# Side-chain changes in a minibinder against a Novosphingobium ester cyclase

A binder at this site must cover exposed hydrophobic side chains while accommodating the charged and polar groups among them. The target is an ester cyclase from Novosphingobium sp. PASSN1, and the site spans helices and neighboring strands and loops. The binder has 87 residues. All structures are modelled, and every binding outcome is a prediction drawn from them, not a measurement.

Target sequence: MRSHGLRPMGLYRHPLKRRRDTNMSYDLWDIAQTIDRAFHARDIEGIATYWDDEIDYVAPGASLIGKDARRLAEQVWFDAFPDAHIHVRSHFVGQDFVLMESTMTGTHTGPFLTGEMTIPPTGRRINGDYAVLLHFREGKIIKQRIYFDRLALMLDIGLGPTVIGDR

Starting binder: MVEAIREALREVVRDVASPTAIRFFFALAQRRDRGTPEERRLLRELLAKLESHEAAAEAGDPSVPPLSPSEMNRLRIYIRVVRRFLA

Here is the predicted structure of the unmutated complex.
């Protein structure tokens, strides 16, 4: 779940951007916003440009390493919620990280592979808050962590916890 | 793995979003070995079927069901996964 596009644009685009003419730093927030635009375009290859070959990804119900596995994980969300939209509510930029607090909305109209389950389309809408932490090295994301209430997501799509069931 | 590849061959042509297909490609994407000669032979057959399916869907061939944009993305990722493994 990712933030959507650029911050609100007032009358003009952002004031002077720092040039990438010294190769001494990267504009990590600009990268995150570029990823958001690619997400909304369903352009997984555009997103993958910023992934390290050995990207280390952890989210509720998923832990994987490598760009190919990460592509498949992203496609799971596009399949389940073809109309997914991300709104970034706040962001924080450090020396080598970006943290975003975001909201994802969408309609569950495709299969949703989560953990060991595949949930057939329910037609229900989701509206969920989550946080994304991106760790960068040389302009590439080497580690991504996603935090959200997985039970709340399951309840949104009409599945409650079972007393003994699998997820 | 040979049986899993055969199952993927049957499933992916019928439904690119089949849970069996999705799980197979997740497992394949995370393998670090090169596979046995039989696995590699079956994966080359799988790759040919995936590429043929993609071409037919792009051409609007009436012999294949139309694929949504999401399904086309998934099929292209499957192709990339198999190509990477066989490279």
């Amino acid at each position: 779940m990712r933030s959507h596009g650029l911050r609100p644009m007032g009358l003009y685009r952002h004031p002077l951007k720092r040039r990438r003419d010294t190769n001494m730093s990267y504009d990590l927030w600009d990268i995150a916003q570029t990823i958001d635009r690619a997400f909304h375009a369903r352009d997984i290859e555009g997103i993958a440009t910023y992934w390290d070959d050995e990207i280390d990804y952890v989210a509720p119900g998923a832990s994987l390493i490598g760009k190919d596995a990460r592509r498949l994980a992203e496609q799971v969300w596009f399949d389940a919620f073809p109309d997914a939209h991300i709104h970034v509510r706040s962001h924080f930029v450090g020396q080598d990280f970006v943290l975003m607090e975001s909201t994802m909305t969408g309609t569950h109209t495709g299969p949703f592979l989560t953990g060991e389950m595949t949930i057939p389309p329910t037609g229900r809408r989701i509206n969920g808050d989550y946080a994304v932490l991106l760790h960068f090295r040389e302009g590439k994301i080497i580690k991504q962590r996603i935090y959200f209430d997985r039970l709340a997501l399951m309840l949104d799509i009409g599945l409650g916890p079972t007393v003994i069931g699998d997820r | 793995m040979v049986e899993a590849i055969r199952e993927a061959l049957r499933e992916v042509v019928r439904d690119v979003a089949s849970p069996t297909a999705i799980r197979f490609f997740f497992a394949l994407a995370q393998r670090r070995d090169r596979g046995t000669p039989e696995e590699r032979r079956l994966l080359r057959e799988l790759l040919a079927k995936l590429e043929s399916h993609e071409a037919a869907a792009e051409a609007g061939d009436p012999s294949v069901p139309p694929l949504s944009p999401s399904e086309m993305n998934r099929l292209r990722i499957y192709i990339r996964v198999v190509r990477r493994f066989l490279a």

The binder initially uses mainly its second and fourth helices, facing target L72, V76 and L113 and the acidic target residues E45, D68 and D79. Each variant is compared with the parent, the best design up to that point. Residues belong to the binder unless marked as the target's.

## 1. F25M

F25M is predicted to be harmless. In helix 2, phenylalanine only grazes target L72, whereas the flexible, hydrophobic methionine rests against it. The closer contact brings no clear advantage, and F25 stays.

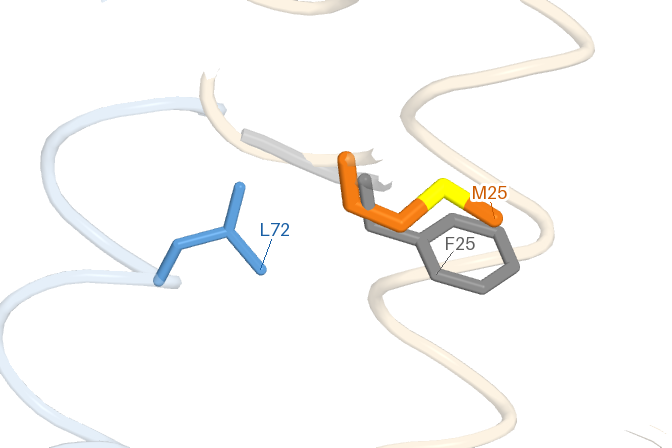
F25M near target L72, with the old side chain in gray, the new one in orange and the target in blue. Here and below, any dashes link polar atoms that lie close in one sampled model; only those that persist from model to model count as bonds in the text.

## 2. E54R + A57V + N73S

Together, E54R + A57V + N73S are predicted to stabilize the complex. Positions 54 and 57, in helix 3, make no lasting contact with the target before or after. In helix 4, N73 brushes target R42 and Q75, while the shorter serine hydrogen-bonds to target Q75. That bond may contribute, but no swap is isolated. All three enter the parent.

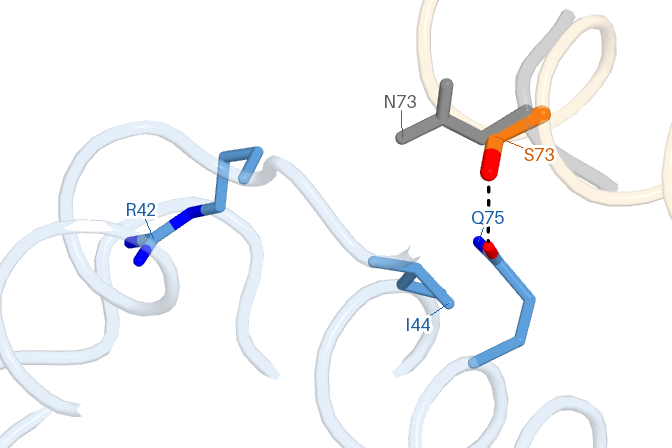
N73S with target R42, I44 and Q75.

## 3. V81G

V81G is predicted to be helpful and is carried forward. Valine in helix 4 lies against target D68, which glycine hardly reaches, and Q30 loses its contact with target A69. Lost contacts do not themselves explain a gain. Removing a nonpolar branch beside a carboxylate may let the helix settle more comfortably.

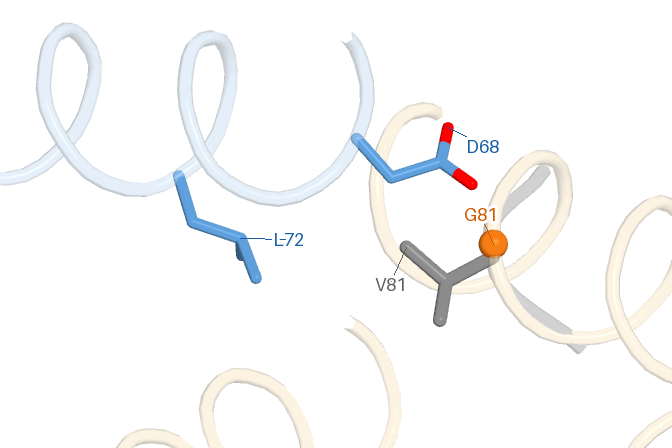
V81G with target D68 and L72.

## 4. F25V

F25V is predicted to destabilize the complex severely. In the current parent, F25 leans on target L72, but the valine variant cannot be placed reliably on the target. Since methionine was tolerated, the position may need reach more than aromaticity, and valine is both short and less suited to a helix. F25 is retained.

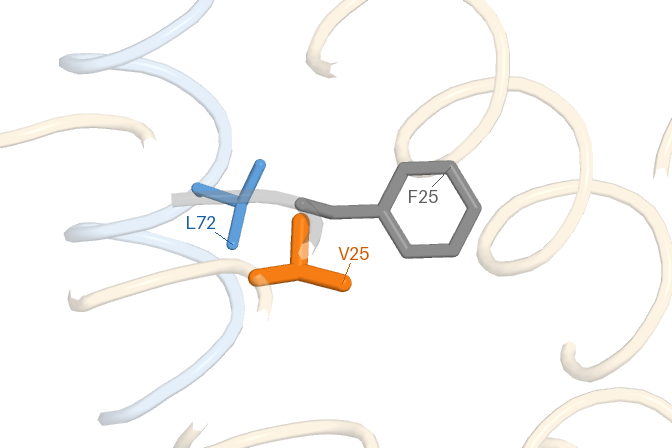
F25V beside target L72.

## 5. G81I

The prediction for G81I is harmful. Isoleucine contacts target D68 and L72, where glycine leaves space. Q30 regains target A69, but F25 loses target L72. As with valine, a branched side chain here may hold neighboring residues in a poorer arrangement, so the parent keeps glycine.

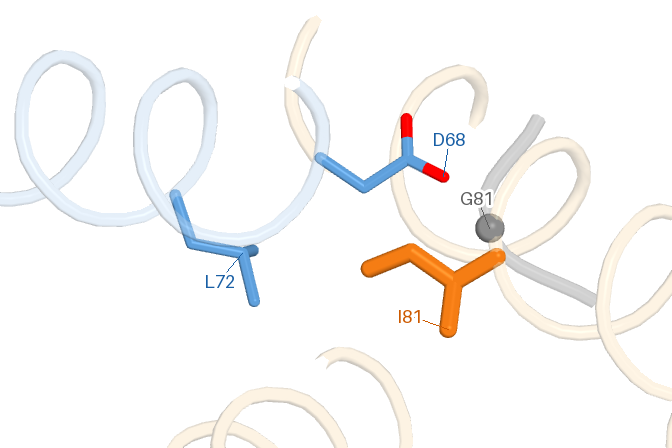
G81I with target D68 and L72.

## 6. P19Q

P19Q is predicted to be strongly harmful and is dropped. Proline in helix 2 sits against target T118. Glutamine keeps that contact, adds a hydrogen bond to it and reaches target P111, but the binder moves. Q30 and R32 form hydrogen bonds with target S63, while I22 trades target L113 for Q75, F25 leaves target L72, and R23 loses its bond to the target E116 backbone. The new polar contacts apparently cannot replace the original fit.

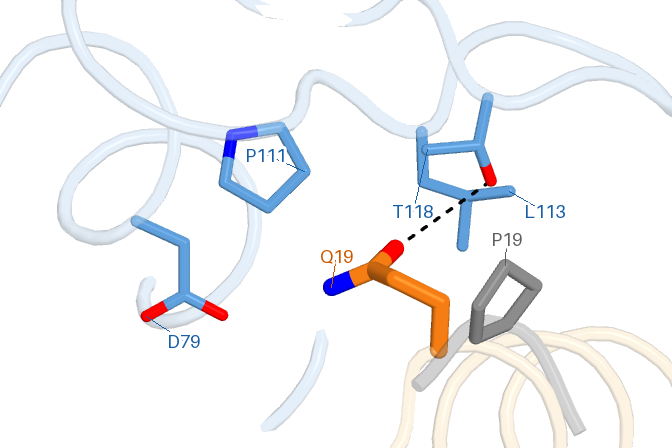
P19Q with target D79, P111, L113 and T118.

## 7. P19H

P19H is predicted to be harmless, and the parent is unchanged. Histidine keeps proline's contact with target T118, hydrogen-bonds to it and also touches target M117. R23 again loses the target E116 backbone, along with target L113, but the binder stays in place. This suggests that preserving the overall placement matters more than having proline itself.

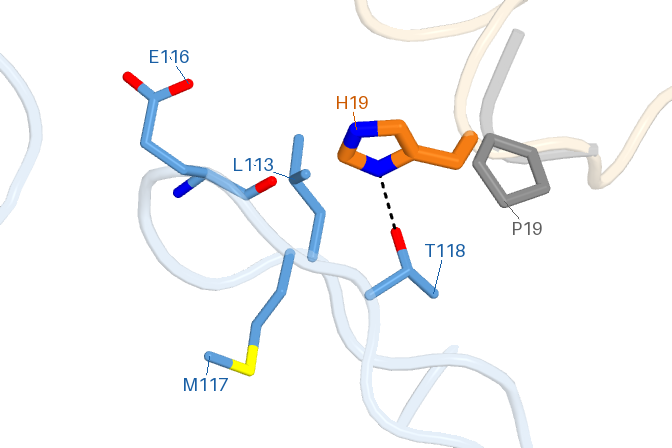
P19H with target L113, E116, M117 and T118.

## 8. F26Y + Q30L + R74A

The combination F26Y + Q30L + R74A is predicted to destabilize the complex greatly. Tyrosine retains the contacts of F26 with target L64, L72, A73, V76 and L113. Leucine meets target A62 and L64, where Q30 made only glancing contacts. Alanine gives up both the contact of R74 with target Q75 and its salt bridge to target D79.

The binder also repositions, separating P19, I22 and R23 from target T118, L113 and E116, respectively. Emptying position 74 is a plausible cause, but the effects cannot be separated. None of the swaps is kept.

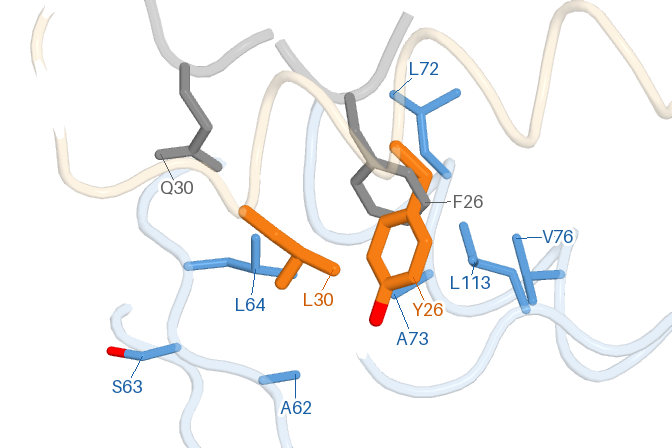
F26Y and Q30L with target residues including L64, L72, V76 and L113.

## 9. R74W

R74W is predicted to stabilize the complex and becomes part of the parent. Arginine in helix 4 touches target Q75 and pairs with target D79. Tryptophan spreads across target L72, Q75, V76 and D79 and hydrogen-bonds to the aspartate. Its ring probably suits this mixed surface because it covers nonpolar atoms while still offering an NH donor.

Elsewhere, R23 gains a bond to the target M117 backbone, although F26 loses target L113 and S70 no longer bonds to target Q75.

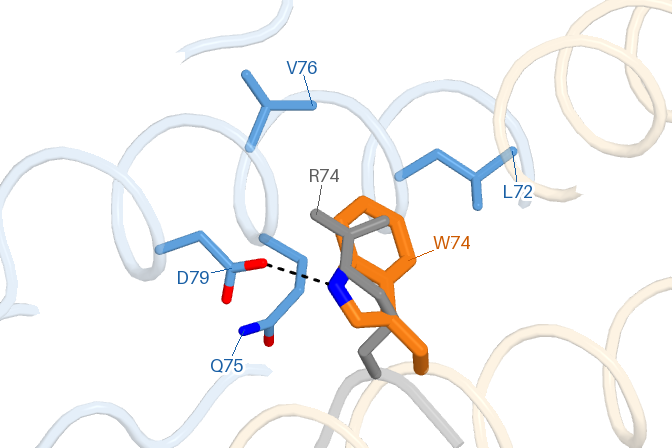
R74W with target L72, Q75, V76 and D79.

## 10. I77D

I77D is predicted to be very harmful. Isoleucine in helix 4 nestles against target R71, L72 and Q75, and with aspartate no dependable binding arrangement emerges. Even with a target arginine nearby, burying a carboxylate in place of this hydrophobic side chain is probably too costly. I77 stays.

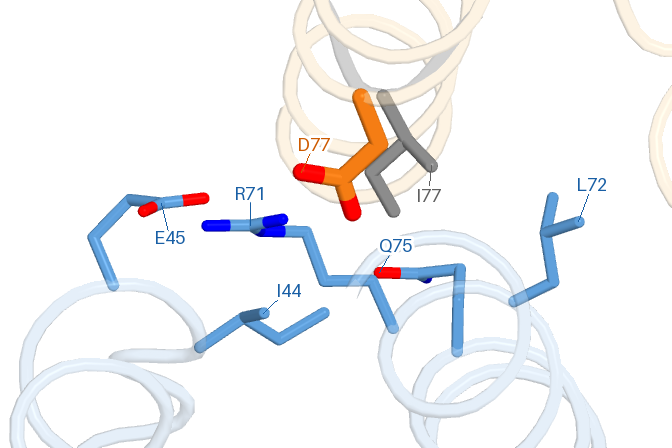
I77D, with the variant overlaid on the parent's pose, near target E45, R71, L72 and Q75.

## 11. R23E + A29V + R80M

A large destabilization is predicted for R23E + A29V + R80M. R23 lies along target L113 and E116 and hydrogen-bonds to the backbone of target G115, E116 and M117. Glutamate cannot donate such bonds and disengages. Methionine likewise loses contact, forfeiting the salt bridge from R80 to target E45, although it also removes a like charge near target R71.

The binder is displaced, with position 29 meeting target L113 instead of D68 and A69. Loss of either arginine could contribute, as could the bulkier valine. The parent stands.

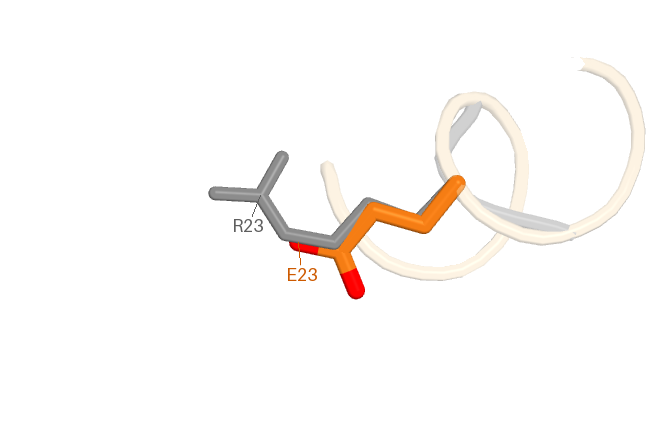
R23E, with the parent overlaid on the variant's pose and no target residue near enough to draw.

## 12. P19Q + F25S + S73R

P19Q + F25S + S73R is predicted to be highly harmful and is discarded. Glutamine keeps target L113 but exchanges proline's contact with target T118 for a bond to the target E116 backbone. Serine still touches target L72, though with much less hydrophobic surface than F25. Arginine forfeits the hydrogen bond from S73 to target Q75.

R23 also loses the target M117 backbone, and Y78 leaves target L72. P19Q fared badly alone in an earlier parent, but its share here is unknown.

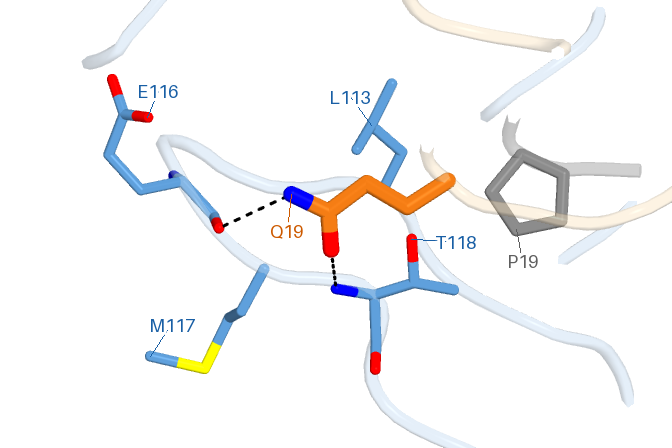
P19Q with target L113, E116, M117 and T118.

## 13. S70D

S70D is predicted to leave stability about the same. Serine in helix 4 hydrogen-bonds to target D79. Aspartate instead forms a salt bridge with target R42 and a hydrogen bond with target Q75, while placing its charge near target D79. Attraction and repulsion may cancel, and S70 remains.

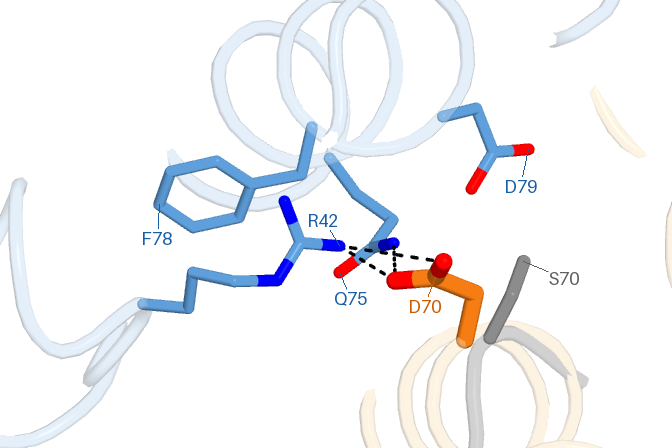
S70D with target R42, Q75, F78 and D79.

## 14. G81A

G81A is predicted to be harmless but is not adopted. Its methyl group makes contact with target D68, which glycine only skims. Set beside valine and isoleucine, this result suggests that there is room for a small side chain and that glycine's flexibility is not essential.

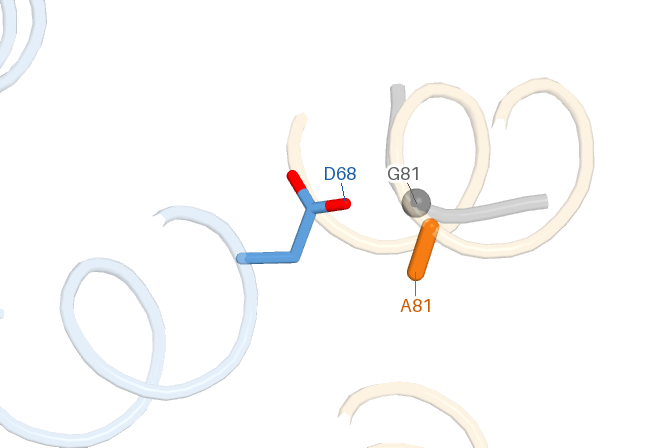
G81A beside target D68.

## 15. F26L

F26L is predicted to destabilize the complex. The phenyl ring in helix 2 spans target L64, L72, A73 and V76, whereas leucine reaches only target A69 and L72. Both side chains are hydrophobic, so the loss probably reflects poorer coverage of this broad patch. The parent keeps F26.

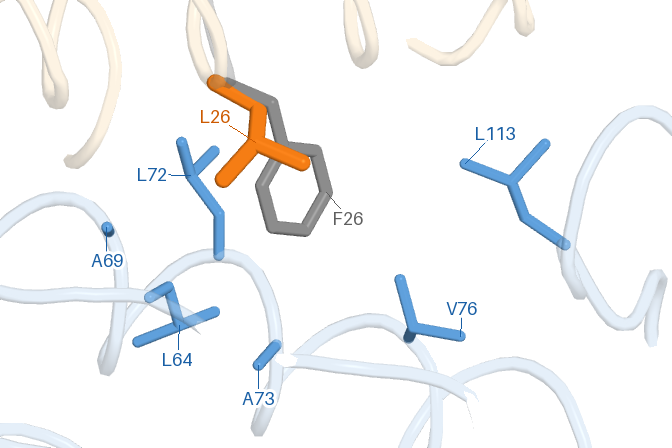
F26L with target L64, A69, L72, A73, V76 and L113.

## 16. R84A

The predicted effect of R84A is neutral. Arginine, late in helix 4, lies against target D68 and forms a salt bridge with it. Alanine scarcely reaches that residue, while R80 gains contact with target E45. The bridge may add little, or its loss may be offset. R84 stays.

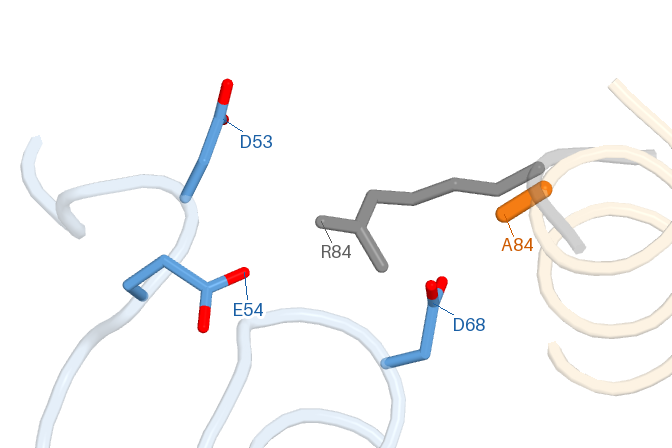
R84A with target D53, E54 and D68.

## 17. R23A + R32G + S73L

R23A + R32G + S73L is predicted to be severely harmful, and the variant has no trustworthy placement on the target. The swaps remove the groups behind the bonds from R23 to the target backbone, the salt bridge from loop residue R32 to target E54, and the bond from S73 to target Q75. These polar contacts may matter collectively, but their separate roles are unresolved. All three swaps are rejected.

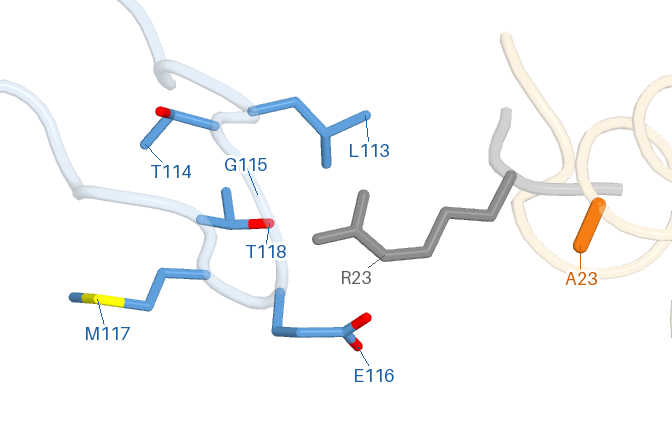
R23A, with the variant overlaid on the parent's pose, near target L113, G115, E116 and M117.

## 18. I22D

I22D is predicted to destabilize the complex sharply and is not kept. Isoleucine in helix 2 rests on target L113. In the repositioned binder, aspartate lies against target Q75 and the like-charged D79. P19 leaves target T118, and R23 loses contacts with target G115 and E116. A charge here probably disrupts the hydrophobic contact that helps seat the helix.

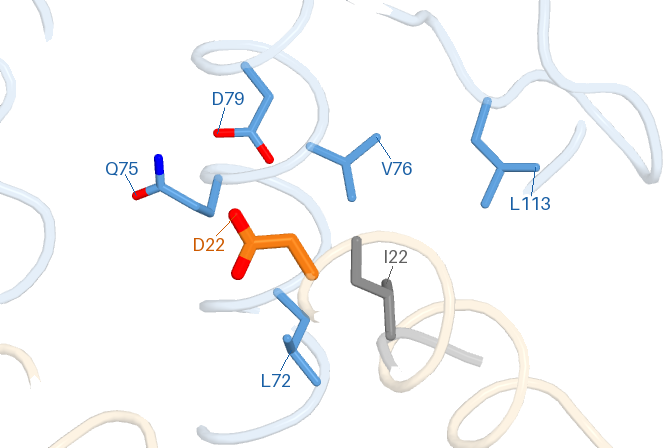
I22D with target L72, Q75, V76, D79 and L113.

## Final design and requirements of the site

The best design is variant 9, which carries E54R + A57V + N73S + R74W + V81G. It is predicted to bind far better than the starting binder, and its interface is modelled with confidence.

Final binder: MVEAIREALREVVRDVASPTAIRFFFALAQRRDRGTPEERRLLRELLAKLESHRAAVEAGDPSVPPLSPSEMSWLRIYIRGVRRFLA

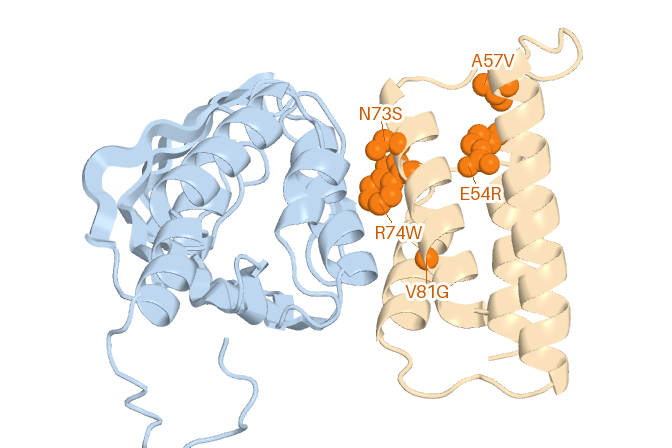
The final complex, with the target in pale blue, the binder in pale orange and side chains that differ from the start as orange spheres.

The predictions favor a hydrophobic center around target L72, with a broad ring at binder position 26, a long nonpolar side chain at 25 and isoleucine at 77. Tryptophan suits position 74, where it covers this patch and bonds to target D79. Near target L113 and T118, they favor isoleucine at 22 and proline or histidine at 19. Position 81, facing target D68, does best with glycine or alanine.

The modelled polar contacts include R23 with the backbone of target G115 to M117, R32 with target E54, S73 with target Q75 and R80 with target E45. These appear worth preserving, although they were changed only in combination. Positions 70 and 84 tolerate the swaps tried. The predictions argue against aspartate at 22 or 77, glutamine at 19, valine at 25, leucine at 26 and branched side chains at 81.